# Side-chain recognition between a nanobody and a DnaK suppressor-like domain

The target was a DnaK suppressor protein-like N-terminal domain-containing protein from Gammaproteobacteria.

Target sequence: MSDLLAQKDNLEARYAELNQRLQAIHQDYANGLDADSEERAQQLQNEEVLAEIRRVTQEDLAKVAQDLERVKQLLAE

Starting nanobody, numbered sequentially like the target: QVQLQESGGGLVQPGGSLRLSCAASGSLSRTGFMGWYRQAPGKQREPVAISIFPFVMTYAEPVKGRFTISRDNAQNKVYLQMNSLKPEDTAVYYCWLLPLERRPFSWGQGTQVTVSS

Predicted structure:
Amino acid sequence: MSDLLAQKDNLEARYAELNQRLQAIHQDYANGLDADSEERAQQLQNEEVLAEIRRVTQEDLAKVAQDLERVKQLLAE
Amino acid sequence: QVQLQESGGGLVQPGGSLRLSCAASGSLSRTGFMGWYRQAPGKQREPVAISIFPFVMTYAEPVKGRFTISRDNAQNKVYLQMNSLKPEDTAVYYCWLLPLERRPFSWGQGTQVTVSS
């Protein structure tokens, strides 16, 4: 029982932190494509990394959400 | 902007190991994202490893199970442990980081890894 409560707390903390980081990426780089900077190649390289970071973060959020739902169901029985 | 310098590259036989280091000129304590890319001759850059510390370490399929990313915040270093090296791992390896505080990307200068018998 206490192990499930600890798992729930850890999953909730991880979900909140990853979500906050995902939002920060959107805010920090939203204007990068609107700039008329001449560093287009550098912007494209950075955007490739940002896309991969977003993909990995979103995948982990989905797994955390599934695990959290399973733990909540076990706690409700 | 944090400056990055890779080291630890070199020539190694297939099946061998190398440990790459990436020294940062500033604190890593506010860096949420870091990783390694590589570029082989005549090819586009490709991801190798991504760390979303401390939660996620993700690797490209060709290196899964062979490469491990880690960090040492006290020494401001990021590492890439490369085991069971293959000729197709031959490339220039670059470290990168992205701070959470609206700072620009930092990229290293690269270190050459050559796997050849």

All structures and binding effects here were computed, and only experiments could confirm them.

## 1. F33->A

The starting nanobody served as the first template, the design to beat. Its F33, in CDR1, rested against target R21, I25 and I53. Predicted binding was weaker with alanine. The mutant had no reliable docking arrangement, probably because a methyl group could not cover the nonpolar surface that the ring had buried.

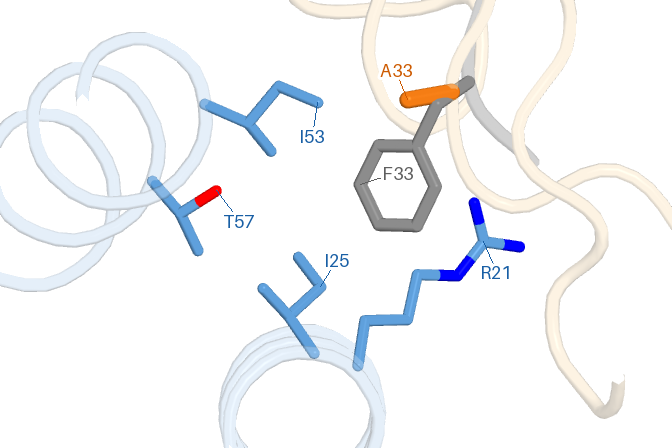
F33->A beside target R21, I25, I53 and T57, with the old side chain gray, the new one orange and target residues blue. In every panel, a dashed line is a polar contact in that particular model; the discussion ignores those that don't recur across predictions.

## 2. F53->Y/L98->T

In CDR2, F53 made a backbone hydrogen bond to target R21, while L98 in CDR3 grazed target L50 and I53. The mutant underperformed in silico, and its placement was uncertain. Both edits introduced hydroxyl groups, which are costly to bury without partners, but their effects could not be separated.

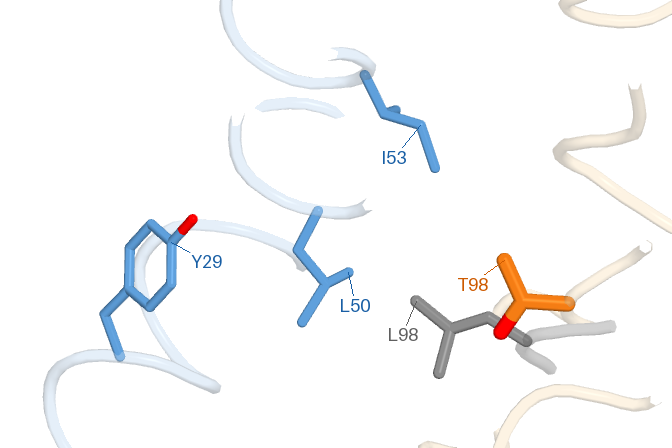
L98->T near target Y29, L50 and I53.

## 3. F53->A/F105->Y

These edits removed the ring of F53, which had a backbone hydrogen bond to target R21, and added a hydroxyl to F105, a CDR3 residue lying against target N46, V49 and L50. Predicted affinity fell. No dependable complex emerged, and either edit could have been responsible.

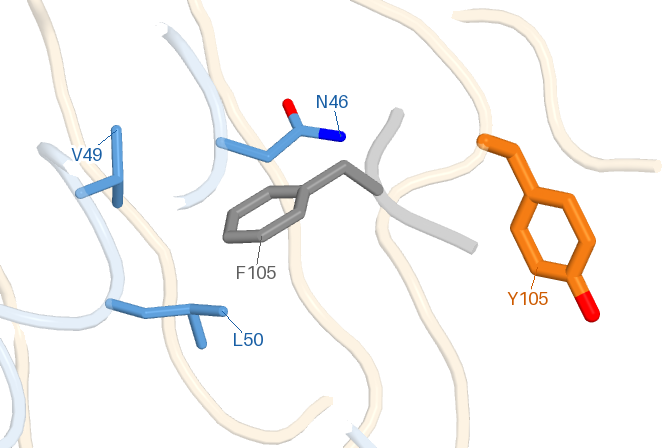
F105->Y laid onto the template's pose, with target N46, V49 and L50.

## 4. F55->R/F105->V

F55 in CDR2 leaned on target R14, E17 and L18, with a backbone hydrogen bond to R14; F105 covered target N46, V49 and L50. The predicted effect was negative, and the binding mode was unresolved. Arginine may have been repelled by target R14, while valine offered less surface than a ring.

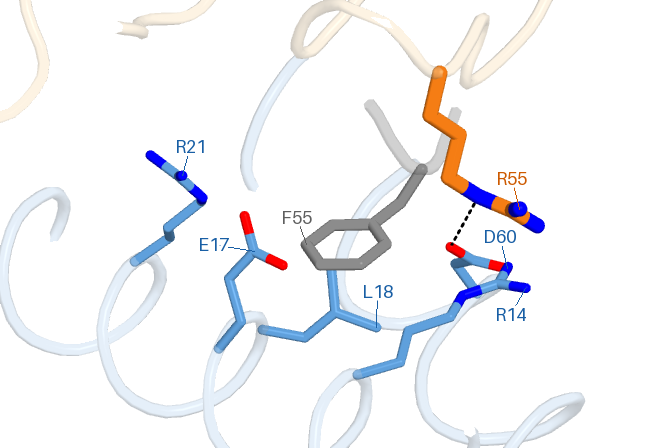
F55->R among target R14, E17, L18, R21 and D60.

## 5. F55->Q/F105->Y

Glutamine replaced the ring beside target R14, E17 and L18, and tyrosine the one over target N46, V49 and L50. Predicted binding was much weaker, with no trustworthy pose. The loss exceeded that of mutant 3, which shared F105->Y, hinting that the ring at 55 mattered more than the ring at 53.

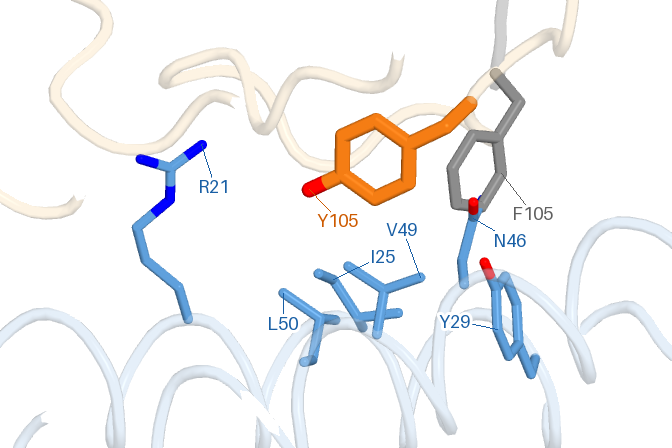
F105->Y with target I25, Y29, N46, V49 and L50.

## 6. F33->G

Glycine removed the entire side chain that met target R21, I25 and I53. The mutant underperformed in silico and could not be placed with confidence. As with alanine, lost nonpolar contact was the likely cause, perhaps compounded by a more flexible loop.

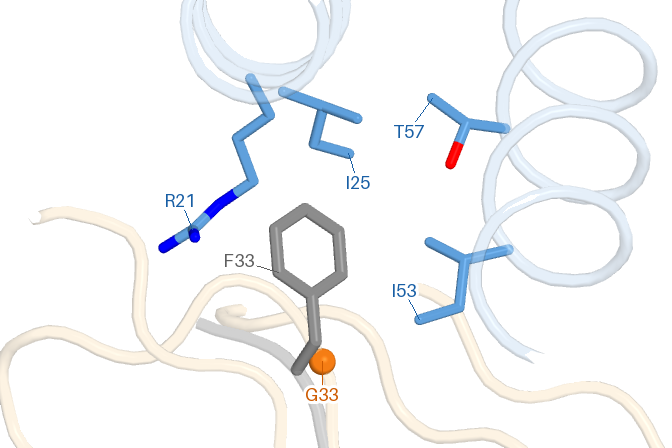
F33->G facing target R21, I25, I53 and T57.

## 7. L98->F/F105->V

L98, only brushing target L50 and I53, was enlarged, while F105, over target N46, V49 and L50, was shortened. Predicted affinity was essentially unchanged, and the template was retained. F98 pressed against target D28, L50 and I53, and V105 kept its predecessor's partners. Added bulk at one position may have offset its loss at the other.

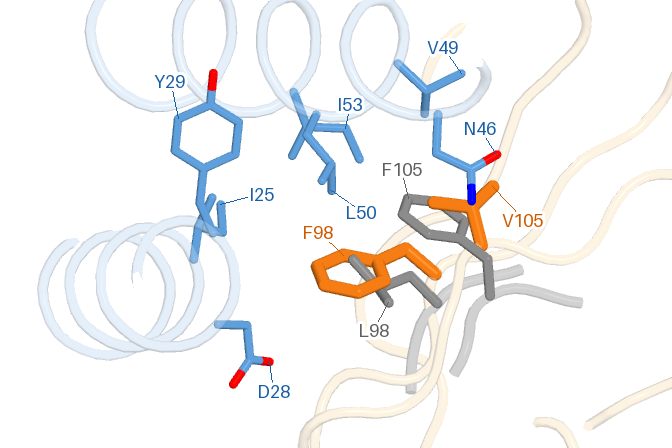
L98->F/F105->V with target D28, N46, V49, L50 and I53.

## 8. G32->K/F55->I

G32 in CDR1 made a backbone hydrogen bond to target R21, and F55 lay along target R14, E17 and L18. The predicted effect was strongly negative, leaving no credible docking arrangement. Lysine may have brought unwelcome bulk and positive charge near R21, and isoleucine may have substituted poorly for a flat ring.

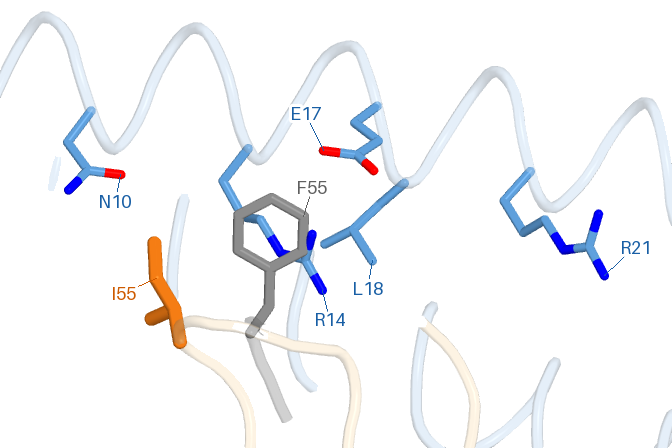
F55->I near target R14, E17, L18 and R21.

## 9. T58->D/R102->K

T58 in CDR2 touched target V56, whereas R102 in CDR3 had no persistent partner. This mutant outperformed the template in silico and replaced it. D58 stayed against target V56 and formed a salt bridge with target R55, despite lying near the like-charged target E59. K102 remained unengaged, so the salt bridge was the likelier explanation, although neither edit was tested alone.

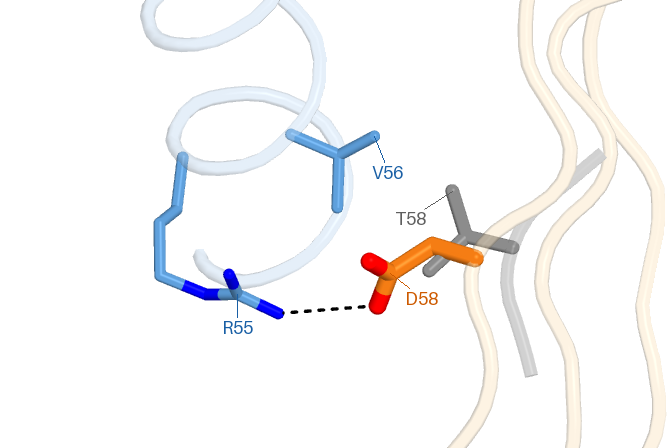
T58->D beside target R55 and V56.

## 10. R103->D

This edit reversed the charge of a CDR3 residue that only skimmed target Y29. The predicted effect was neutral, so the template stood. D103 found no lasting contact, suggesting that this peripheral charge contributed little.

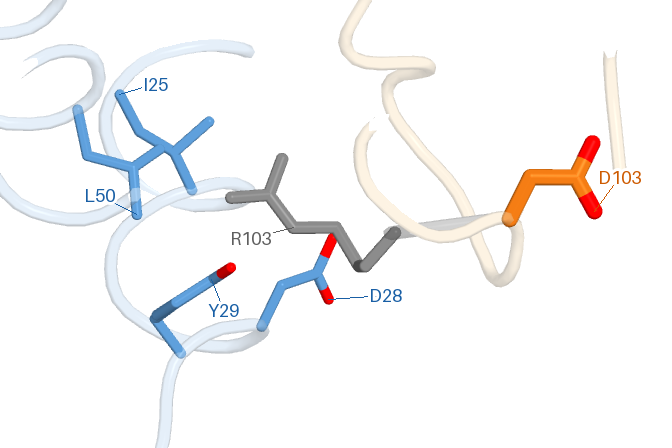
R103->D near target I25, D28, Y29 and L50.

## 11. L98->S/R103->F

Both original residues made light contacts, L98 with target L50 and I53, and R103 with target Y29. Predicted affinity fell. F103 lay against target D28, Y29 and N46, with a backbone hydrogen bond to D28, and F105 additionally reached target I25 and I53. S98 merely grazed target I25. The new contacts may not have repaid the loss of nonpolar bulk at 98.

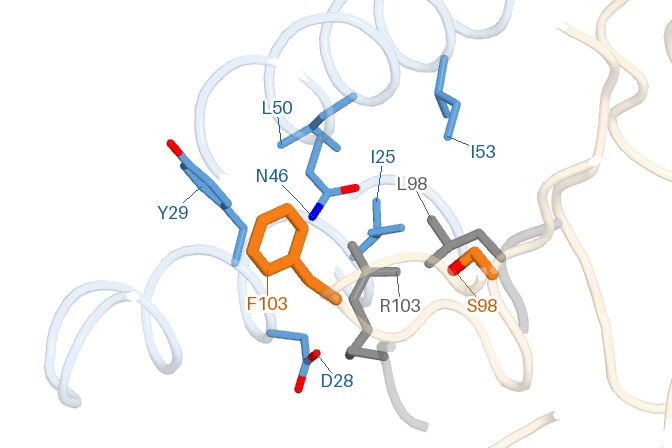
L98->S/R103->F with target I25, D28, Y29, N46, L50 and I53.

## 12. W96->I/R103->S

W96 in CDR3 covered target V49 and I53, while R103 brushed target Y29. The mutant underperformed badly in silico. I96 scarcely reached either of tryptophan's partners, and S103 just touched target D28. CDR2 contacts also shifted: I52 gained target L18, but F55 lost target E17 and binder V56 lost target V56. Since position 103 had tolerated aspartate, the missing indole was the likelier cause.

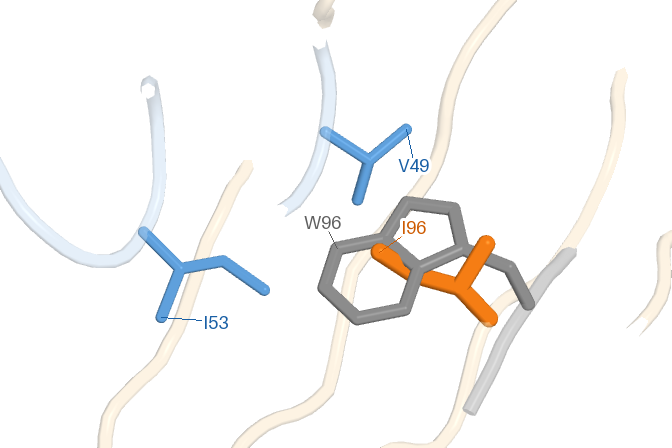
W96->I opposite target V49 and I53.

## 13. I50->L/R103->K

Binder I50 in CDR2 sat against target E52, and R103 lightly touched target Y29. Predicted binding was stronger, and this mutant became the template. Binder L50 now met target I53 and V56, while K103 made a backbone hydrogen bond to target Y29. Leucine's different branching plausibly matched it with more hydrophobic partners, though either edit could have contributed.

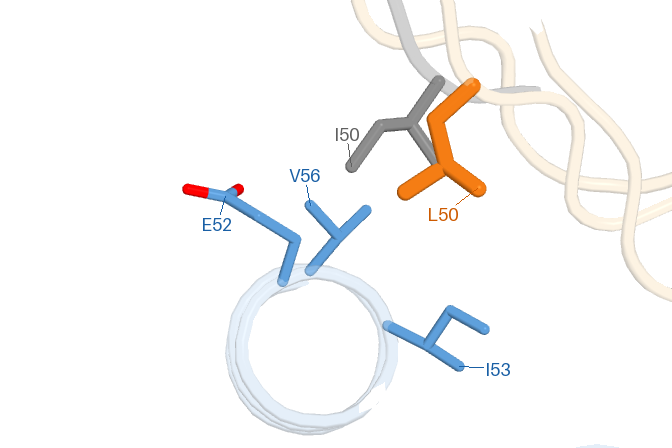
I50->L with target E52, I53 and V56.

## 14. I52->R/F53->Y

In CDR2, I52 rested on target V56 and T57, and F53 made its backbone hydrogen bond to target R21. Predicted affinity fell sharply, and no convincing complex was obtained. A long, charged side chain probably suited isoleucine's niche poorly, but F53->Y, also present in the weaker mutant 2, may have shared the blame.

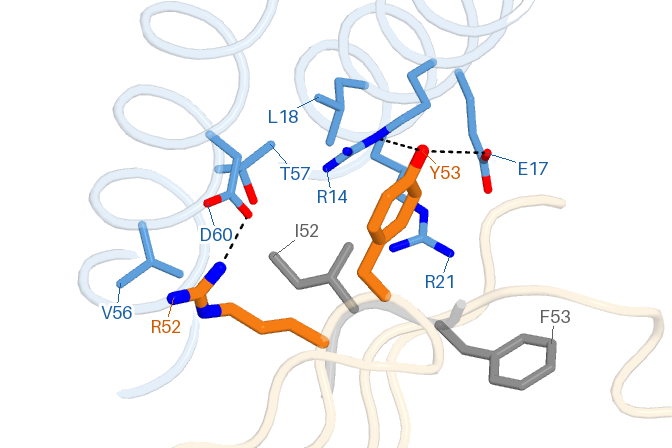
I52->R/F53->Y near target L18, R21, V56, T57 and D60.

## 15. L98->Y

In the current template, L98 lay against target Y29. With tyrosine, predicted affinity rose, and the edit was carried forward. Y98 hydrogen-bonded to target D28 and contacted target L33 and L50. Nearby, L100 gained target A24 and I25, and E101 made a backbone hydrogen bond to target D28, although K102 no longer leaned on that residue. Tyrosine apparently suited this mixed surface by offering a ring to the leucines and a polar group to the aspartate.

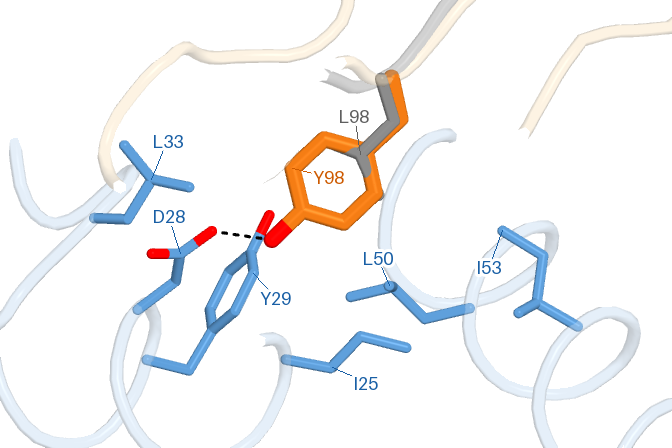
L98->Y among target D28, Y29, L33 and L50.

## 16. F33->P/I52->S

F33 bridged target R21, I25 and I53, and I52 contacted target V56 and T57. The predicted effect was strongly negative. P33 lost target I25, while S52 lost target T57 but hydrogen-bonded to target D60. F55 left target R14 for K63 and V64, P54 met target R14 instead, and framework R45 lost target Q45. Shrinking both hydrophobic side chains probably let CDR2 slip, at a cost the new hydrogen bond could not cover.

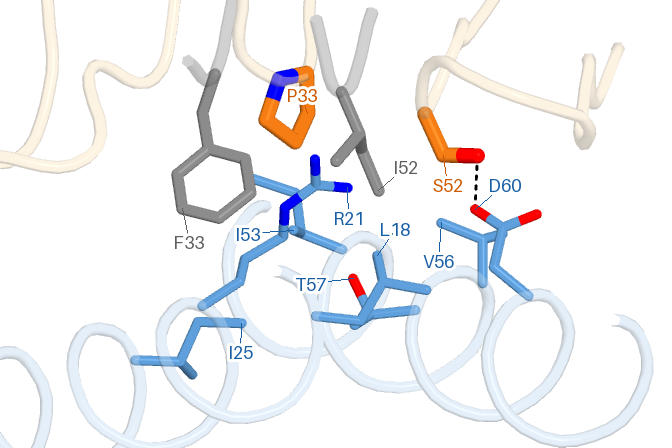
F33->P/I52->S with target R21, I25, I53, V56, T57 and D60.

## 17. F105->V

The ring over target N46, V49 and L50 was exchanged for valine, this time alone. Predicted binding was far weaker. V105 retained target N46 and V49, adding a backbone hydrogen bond to N46, but lost target L50. Y98 lost target L33, and CDR2 rearranged, with F55 leaving target L18. The ring seemed to brace the wider interface. Valine's acceptance in mutant 7 may have depended on F98 or on that earlier template.

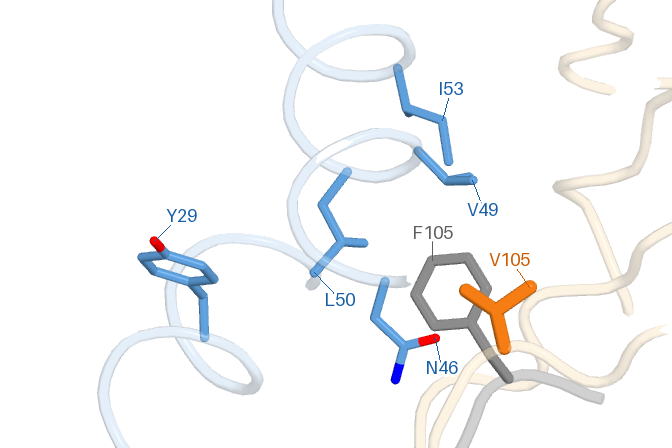
F105->V near target N46, V49, L50 and I53.

## What the target asks of a binder

The best design was mutant 15, carrying I50->L/T58->D/L98->Y/R102->K/R103->K. It had a confidently modelled interface and far outperformed the starting nanobody in silico.

Final sequence: QVQLQESGGGLVQPGGSLRLSCAASGSLSRTGFMGWYRQAPGKQREPVALSIFPFVMDYAEPVKGRFTISRDNAQNKVYLQMNSLKPEDTAVYYCWLYPLEKKPFSWGQGTQVTVSS

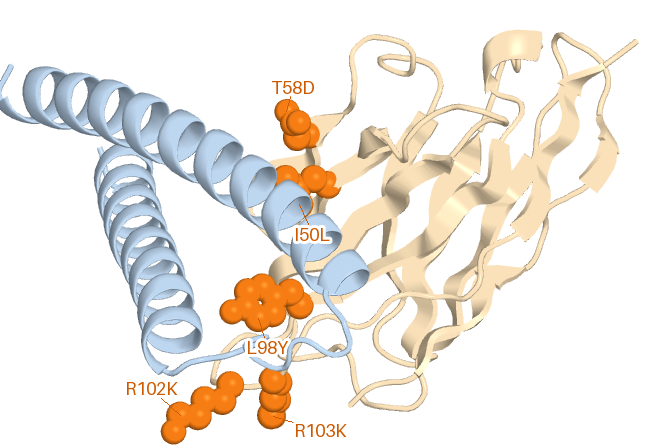
The final complex, with the target pale blue, the binder pale orange and side chains differing from the start as orange spheres.

The predictions favored large aromatic side chains along the target's helices: binder F33 against target R21, I25 and I53, W96 against target V49 and I53, F105 against target N46, V49 and L50, and F55 against target R14, E17 and L18. They also favored aliphatic residues at binder positions 50 and 52, around target V56. The evidence was most direct for F33 and F105, each of which was edited alone.

Polar groups were favored where a partner awaited them: tyrosine at 98 for target D28 and, less certainly, aspartate at 58 for target R55. Lysines at 102 and 103 were compatible with the interface but had no demonstrated benefit of their own.

The predictions argued against shrinking the aromatic anchors, putting small polar residues at 98, or introducing charged or polar side chains at 52 and 55. Extra hydrogen bonds generally did not make up for lost hydrophobic contact.